Scientist: How does a nanobody grip a surface that mixes exposed aromatic rings, charged side chains and open backbone? The target is a DUF1801 domain-containing protein from Microbacterium.

Target sequence: MPSDTTVDEALDRATGPRHDEVNDLLELFQDVTQQPPVVWADRIVGFGQYEYAYDSGREGIAPEIAFSSGATHTLYLVEGFADRWPDLLDRLGPHRTSIACLYLTRLSTVDRDVLREILERSLAAVRDGREANR

Starting nanobody, numbered sequentially along the chain: QVQLQESGGGLVQAGGSLRLSCAASGSNVEIALMDWDRQAPGKQRELVATINMFLQTSYADSVKGRFTISRDNAKNTVYLQMNSLKPEDTAVYYCNAHLNLLSSDENVYWGQGTQVTVSS

Backbone model:
Amino acid sequence: MPSDTTVDEALDRATGPRHDEVNDLLELFQDVTQQPPVVWADRIVGFGQYEYAYDSGREGIAPEIAFSSGATHTLYLVEGFADRWPDLLDRLGPHRTSIACLYLTRLSTVDRDVLREILERSLAAVRDGREANR
Amino acid sequence: QVQLQESGGGLVQAGGSLRLSCAASGSNVEIALMDWDRQAPGKQRELVATINMFLQTSYADSVKGRFTISRDNAKNTVYLQMNSLKPEDTAVYYCNAHLNLLSSDENVYWGQGTQVTVSS
Repeated sequence: MPSDTTVDEALDRATGPRHDEVNDLLELFQDVTQQPPVVWADRIVGFGQYEYAYDSGREGIAPEIAFSSGATHTLYLVEGFADRWPDLLDRLGPHRTSIACLYLTRLSTVDRDVLREILERSLAAVRDGREANR
Repeated sequence: QVQLQESGGGLVQAGGSLRLSCAASGSNVEIALMDWDRQAPGKQRELVATINMFLQTSYADSVKGRFTISRDNAKNTVYLQMNSLKPEDTAVYYCNAHLNLLSSDENVYWGQGTQVTVSS
């Protein structure tokens, strides 16, 4: 279940210059998803929700896309996004990736149109994958 | 690669409590779906509890209200608090990690297990 922590409390975890960037991220994610922000795990601002269930009996809920901000901005995206859209990442600006997270030290150093495209594609992939899982 | 090390098992009387720990190391452990499974002698392995990277949990009906899964990503450690233990909880408990949130089982890692024995 989503957290009792408020969105403002979650955003207050941002440090240094990222403190000035969190509202831009909030607006971008809200605009891309058309969903209200919901806090997860006391620090992650999530947008949308989906259920997953595996044949092994593993099940749960997750936001469709999300971010958290602290010493970096962590964006929670579809698993494997970097392998799916390497050309977008090459044009994005400074970043690091893991299997499901995009890490940005600063929002000001990345191309906002490229970032929006990544978010839109990630959102669509989650929604398509949810339907394919039946 | 992910390595998992369980600890905290032992012998306990019915009605007692134990806390299992699973120390995780390796790449991407912070985003893994983590769970505890158990296997009693002569029985099939069963899923006990899960926790995802957003701290959402799910439990088997047999343990709801008695067991609590939690995780501390700063320590890369998952816990299973087991209260009101019963003899039928006797099993080897396994921690495992899944690295594909939207796909099945392709990157599943298992610990070696820790024995829990509940005496009547």

Colleague: Greasy patches need covering, and polar groups that lose water need new partners. Nothing here is measured: structures and outcomes alike are computed. Each step is compared with the template, the best design so far.

Scientist: Take F54V. The binder's Phe54, in CDR2, rests against target Trp40, Ile44, Ala62, Pro63 and Tyr76. Would the variant bind better or worse?

Colleague: Far worse, in the prediction, with no reliable placement of the binder. Valine is probably too small to fill that hydrophobic pocket.

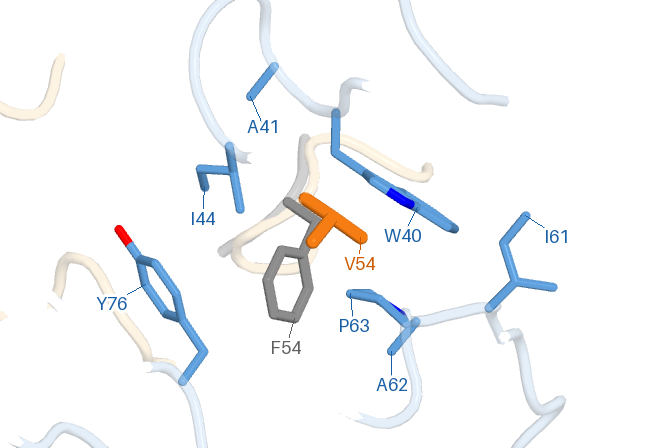
F54V laid onto the earlier pose near target Trp40, Ile44 and Tyr76, with the old side chain gray, the new orange and target residues blue. Dashes in these pictures mark polar contacts in a single prediction; the text follows the consensus of the predictions, so the two can differ.

Scientist: In CDR3, Leu101 hydrogen-bonds through its backbone to target Tyr54 and Glu79. Is L101P predicted to strengthen or weaken binding?

Colleague: To weaken it. Proline lies against target Tyr52 and Tyr54, but both bonds disappear, plausibly because it lacks an amide hydrogen and constrains the loop.

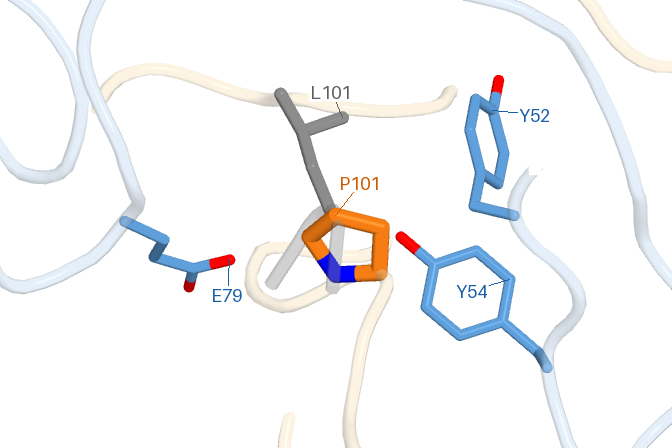
L101P with target Tyr52, Tyr54 and Glu79.

Scientist: Neighboring Leu102 touches target Tyr50 and Val126, and its backbone bonds to Tyr54. Will L102I let the binder engage more strongly?

Colleague: No, about as strongly, by the prediction. Isoleucine loses Val126 but keeps the other contacts, which apparently suffice. Leucine stays.

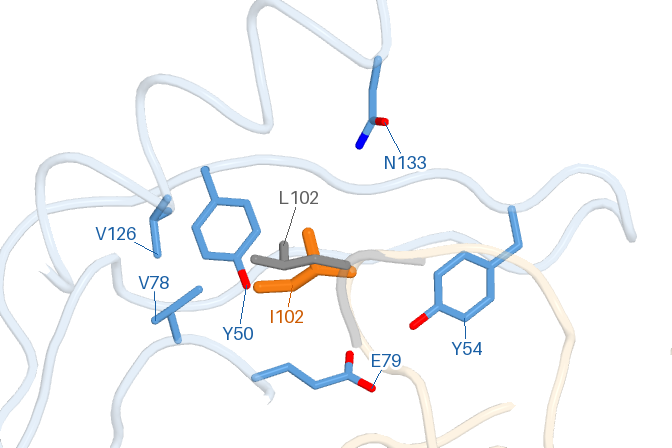
L102I with target Tyr50, Tyr54 and Val126.

Scientist: Asn52 in CDR2 hydrogen-bonds to target Tyr52 and the Ile61 backbone. Does the binder do better with N52V?

Colleague: No, predicted binding is far worse, and the pose becomes uncertain. Valine's side chain cannot hydrogen-bond, so it likely strands those polar partners.

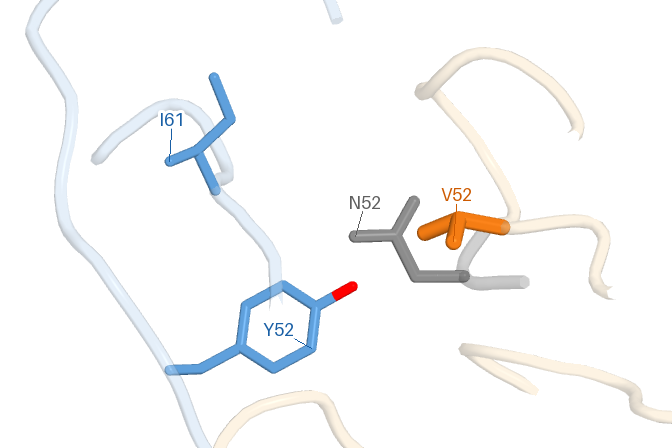
N52V with target Tyr52 and Ile61.

Scientist: Ser103 in CDR3 only grazes target Tyr54. Would S103G be better or worse?

Colleague: Neither; predicted binding is about the same. Glycine grazes it too, suggesting the hydroxyl contributes little. Serine stays.

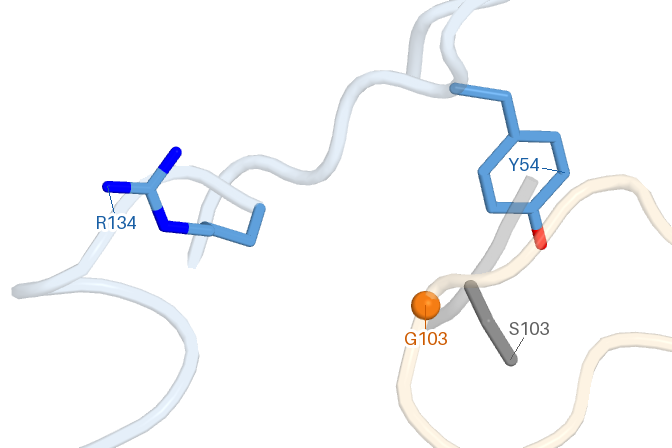
S103G with target Tyr54 and Arg134.

Scientist: Leu55 in CDR2 leans on target Ala41. Should L55D strengthen or weaken binding?

Colleague: It is predicted to weaken it. Aspartate still touches Ala41, and binder Glu30 gains a salt bridge to target Arg43, but placing a charge against a methyl group probably costs more.

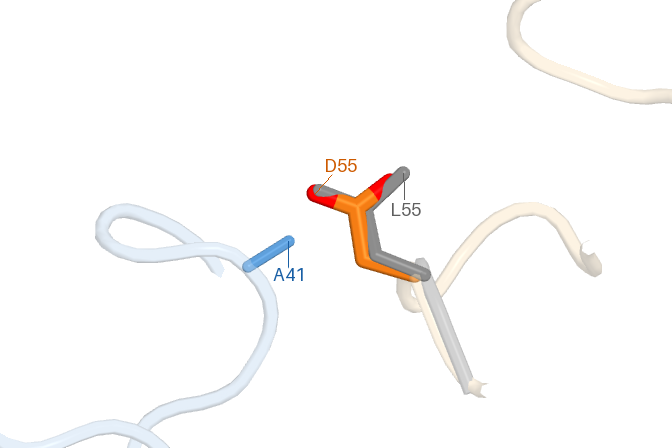
L55D with target Ala41.

Scientist: F54W/L101E changes both the binder's pocket-filling ring and the leucine whose backbone meets target Tyr54 and Glu79. Will it engage more strongly?

Colleague: No, far less strongly in the prediction, with no dependable pose. Tryptophan may crowd the pocket, and glutamate may repel Glu79, but neither swap is isolated.

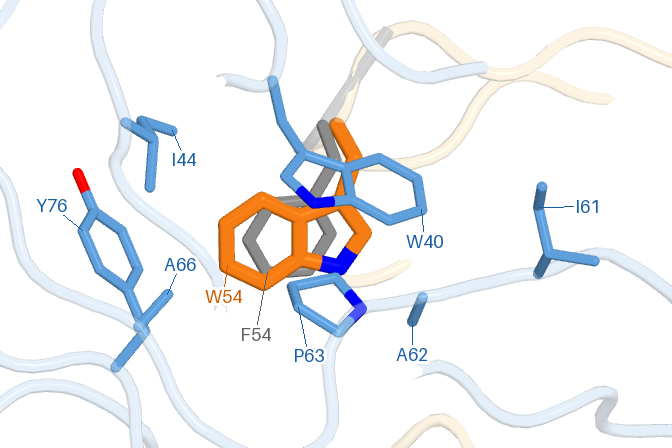
F54W with target Trp40, Ile44, Pro63 and Tyr76.

Scientist: Ser58 in CDR2 just brushes target Glu59. Is binding better with S58Y?

Colleague: No, it is predicted to be worse. Tyrosine also just brushes Glu59, so the contacts don't explain the loss.

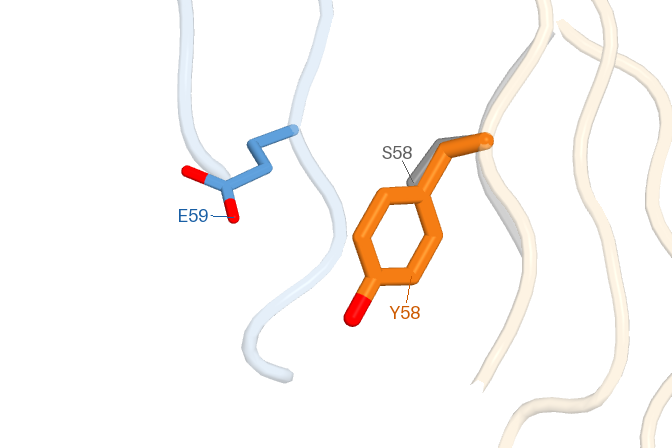
S58Y with target Glu59.

Scientist: Gln56 in CDR2 bonds to the backbone of target Met1 and touches Met1, Trp40 and Ile61. Would Q56S bind better or worse?

Colleague: Better, by the prediction, and it becomes the template. Serine sits against Ile61 and bonds to its backbone. Binder Phe54 gains a backbone-to-backbone bond with Met1, and binder Ser58 bonds to target Glu59, though Leu102 leaves target Tyr50. The shorter side chain may let CDR2 settle closer.

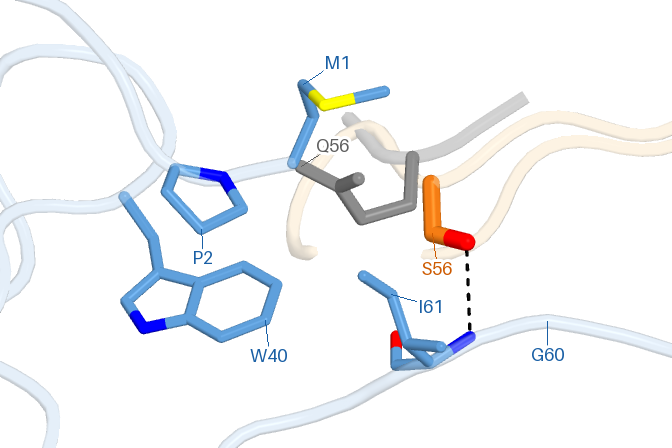
Q56S with target Met1, Trp40 and Ile61.

Scientist: The binder's Ser103 now has no consistent partner. Does S103K strengthen or weaken binding?

Colleague: Neither; predicted binding holds about level. Lysine finds no lasting partner either and presumably faces water. The template is unchanged.

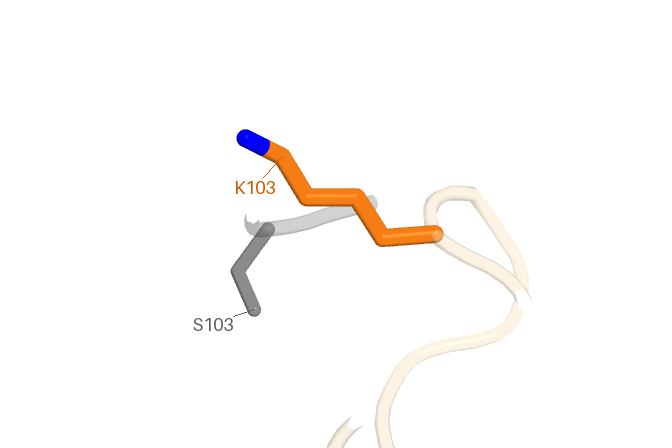
S103K, with the old binder laid onto the new pose and no target residue close enough to draw.

Scientist: Consider V29D/L102I. Val29 in CDR1 makes no regular contact, while Leu102 now rests on target Glu79. Will the binder engage more strongly?

Colleague: Yes, according to the prediction, and both swaps enter the template. Asp29 forms a salt bridge with target Arg96 and touches Ser98. Ile102 meets target Tyr54 and Glu79, bonding to the latter through its backbone. Binder Asn28 and Glu30 gain polar contacts, while Ile31 and Leu101 lose some packing. L102I alone was neutral earlier, which points toward Asp29, but that was on another template.

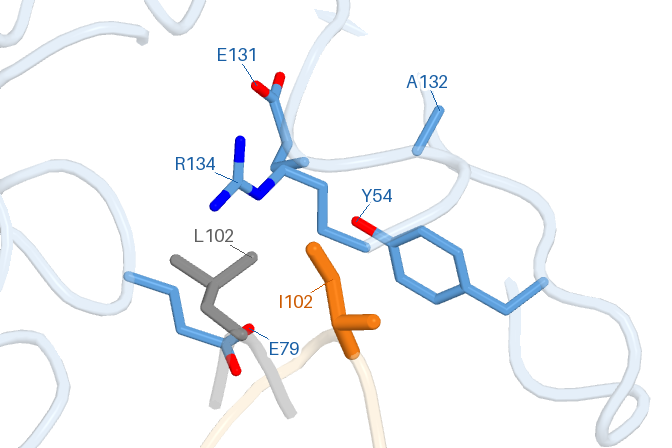
L102I with target Tyr54 and Glu79, the old binder laid onto the new pose.

Scientist: D29L/S103K replaces that aspartate beside target Arg96 and Ser98, plus a serine now skimming target Ser56 and Arg58. Is binding better?

Colleague: No, it is predicted to be worse, so neither is kept. Lys103 reaches target Tyr54, but Leu29 holds no stable contact, and binder Asn28 and Glu30 lose their bonds to target Arg96 and Tyr76. Losing aspartate is the likelier cause, although the swaps come together.

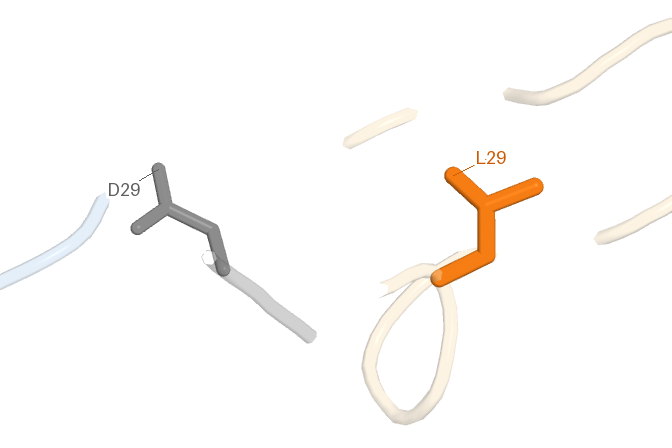
D29L, with the old binder laid onto the new pose and no target residue close enough to draw.

Scientist: Glu30 in CDR1 pairs with target Arg43, bonds to Tyr76 and Tyr103, and touches Cys101. Would E30P be better or worse?

Colleague: Neither, as predicted binding hardly moves. Proline keeps only Cys101, and a few contacts elsewhere lapse, while binder Asp29 picks up target Tyr103. That may compensate, or the glutamate's bonds may be worth little. Glu30 stays.

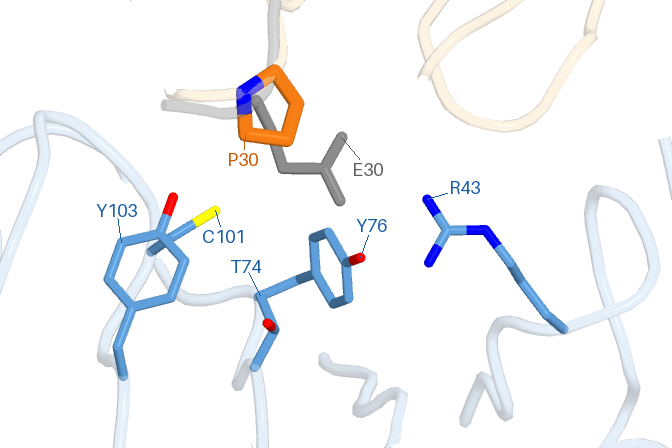
E30P with target Arg43, Tyr76, Cys101 and Tyr103.

Scientist: Leu33 in CDR1 lies against target Arg58, and Leu99 in CDR3 against target Ile99. Is L33Y/L99N expected to strengthen or weaken binding?

Colleague: To weaken it, so the template stands. Tyr33 has no persistent partner, Asn99 scarcely reaches Ile99, and the salt bridge from framework Asp37 to Arg58 disappears, along with other CDR3 contacts. Tyrosine's bulk or asparagine's polarity could be responsible.

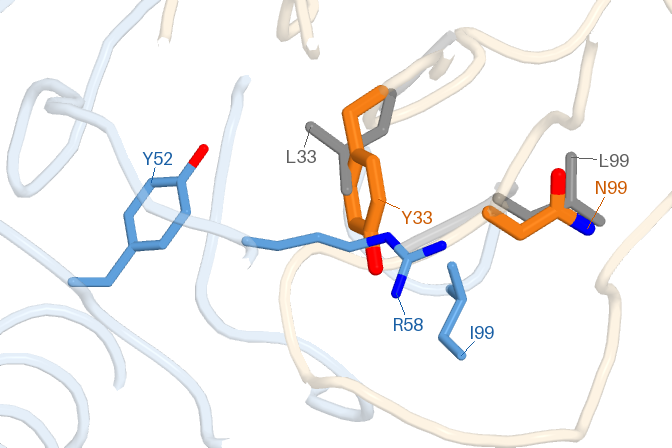
L33Y/L99N with target Tyr52, Arg58 and Ile99.

Scientist: Binder Ser103 still skims target Ser56 and Arg58. Will S103R let the binder engage more strongly?

Colleague: Yes, in the prediction, and it is kept. Arg103 bonds to target Glu79 through its backbone, and binder Leu101 bonds likewise to target Tyr54. Binder Asp29 shifts to the backbone of target Ile99, while the salt bridges to target Arg96 and Arg43 vanish. Since lysine gave no gain earlier, a reseated loop seems likelier than simple charge attraction.

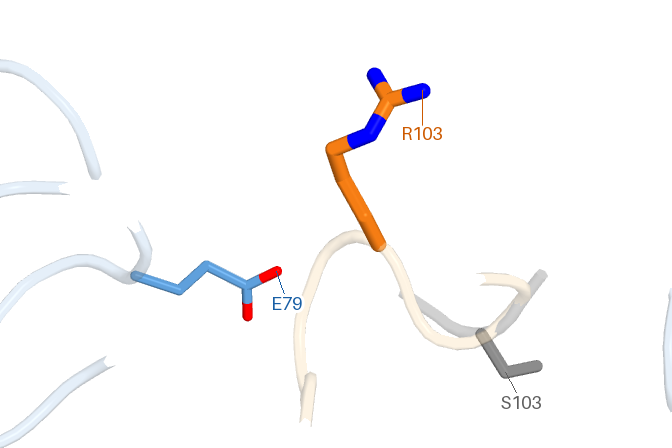
S103R with target Glu79, the old binder laid onto the new pose.

Scientist: Which design is best overall?

Colleague: The one carrying V29D/Q56S/L102I/S103R, predicted to bind far better than the start, with a confidently modelled interface.

Final sequence: QVQLQESGGGLVQAGGSLRLSCAASGSNDEIALMDWDRQAPGKQRELVATINMFLSTSYADSVKGRFTISRDNAKNTVYLQMNSLKPEDTAVYYCNAHLNLIRSDENVYWGQGTQVTVSS

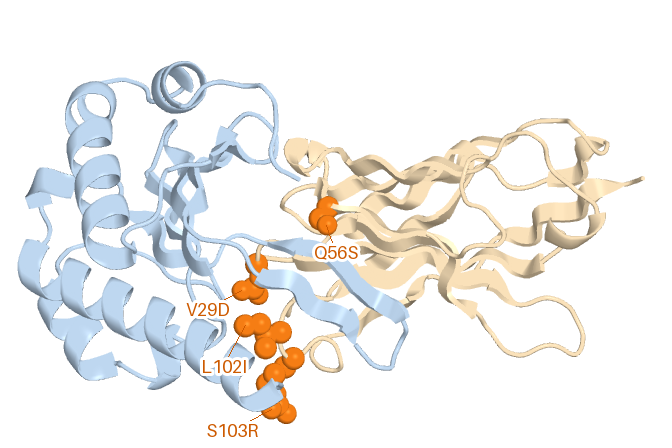
The final complex, target pale blue and binder pale orange, with side chains that differ from the start as orange spheres.

Scientist: So what does this target want from a binder?

Colleague: The predictions favor a closely fitted CDR2: Phe54 in the pocket by target Trp40 and Tyr76, Asn52 for hydrogen bonds, a hydrophobic residue at 55, and small serines at 56 and 58. Binder Asp35, Asp37 and His98 hold target Arg58, though no swap tests them directly. CDR3 should offer its backbone to target Tyr54 and Glu79, with arginine preferred at 103. More tentatively, the predictions favor Asp29 and leucines at 33 and 99, while 30 and 102 tolerate some change. They argue against valine at 52 or 54, aspartate at 55, tyrosine at 58, proline at 101, and combining Trp54 with Glu101.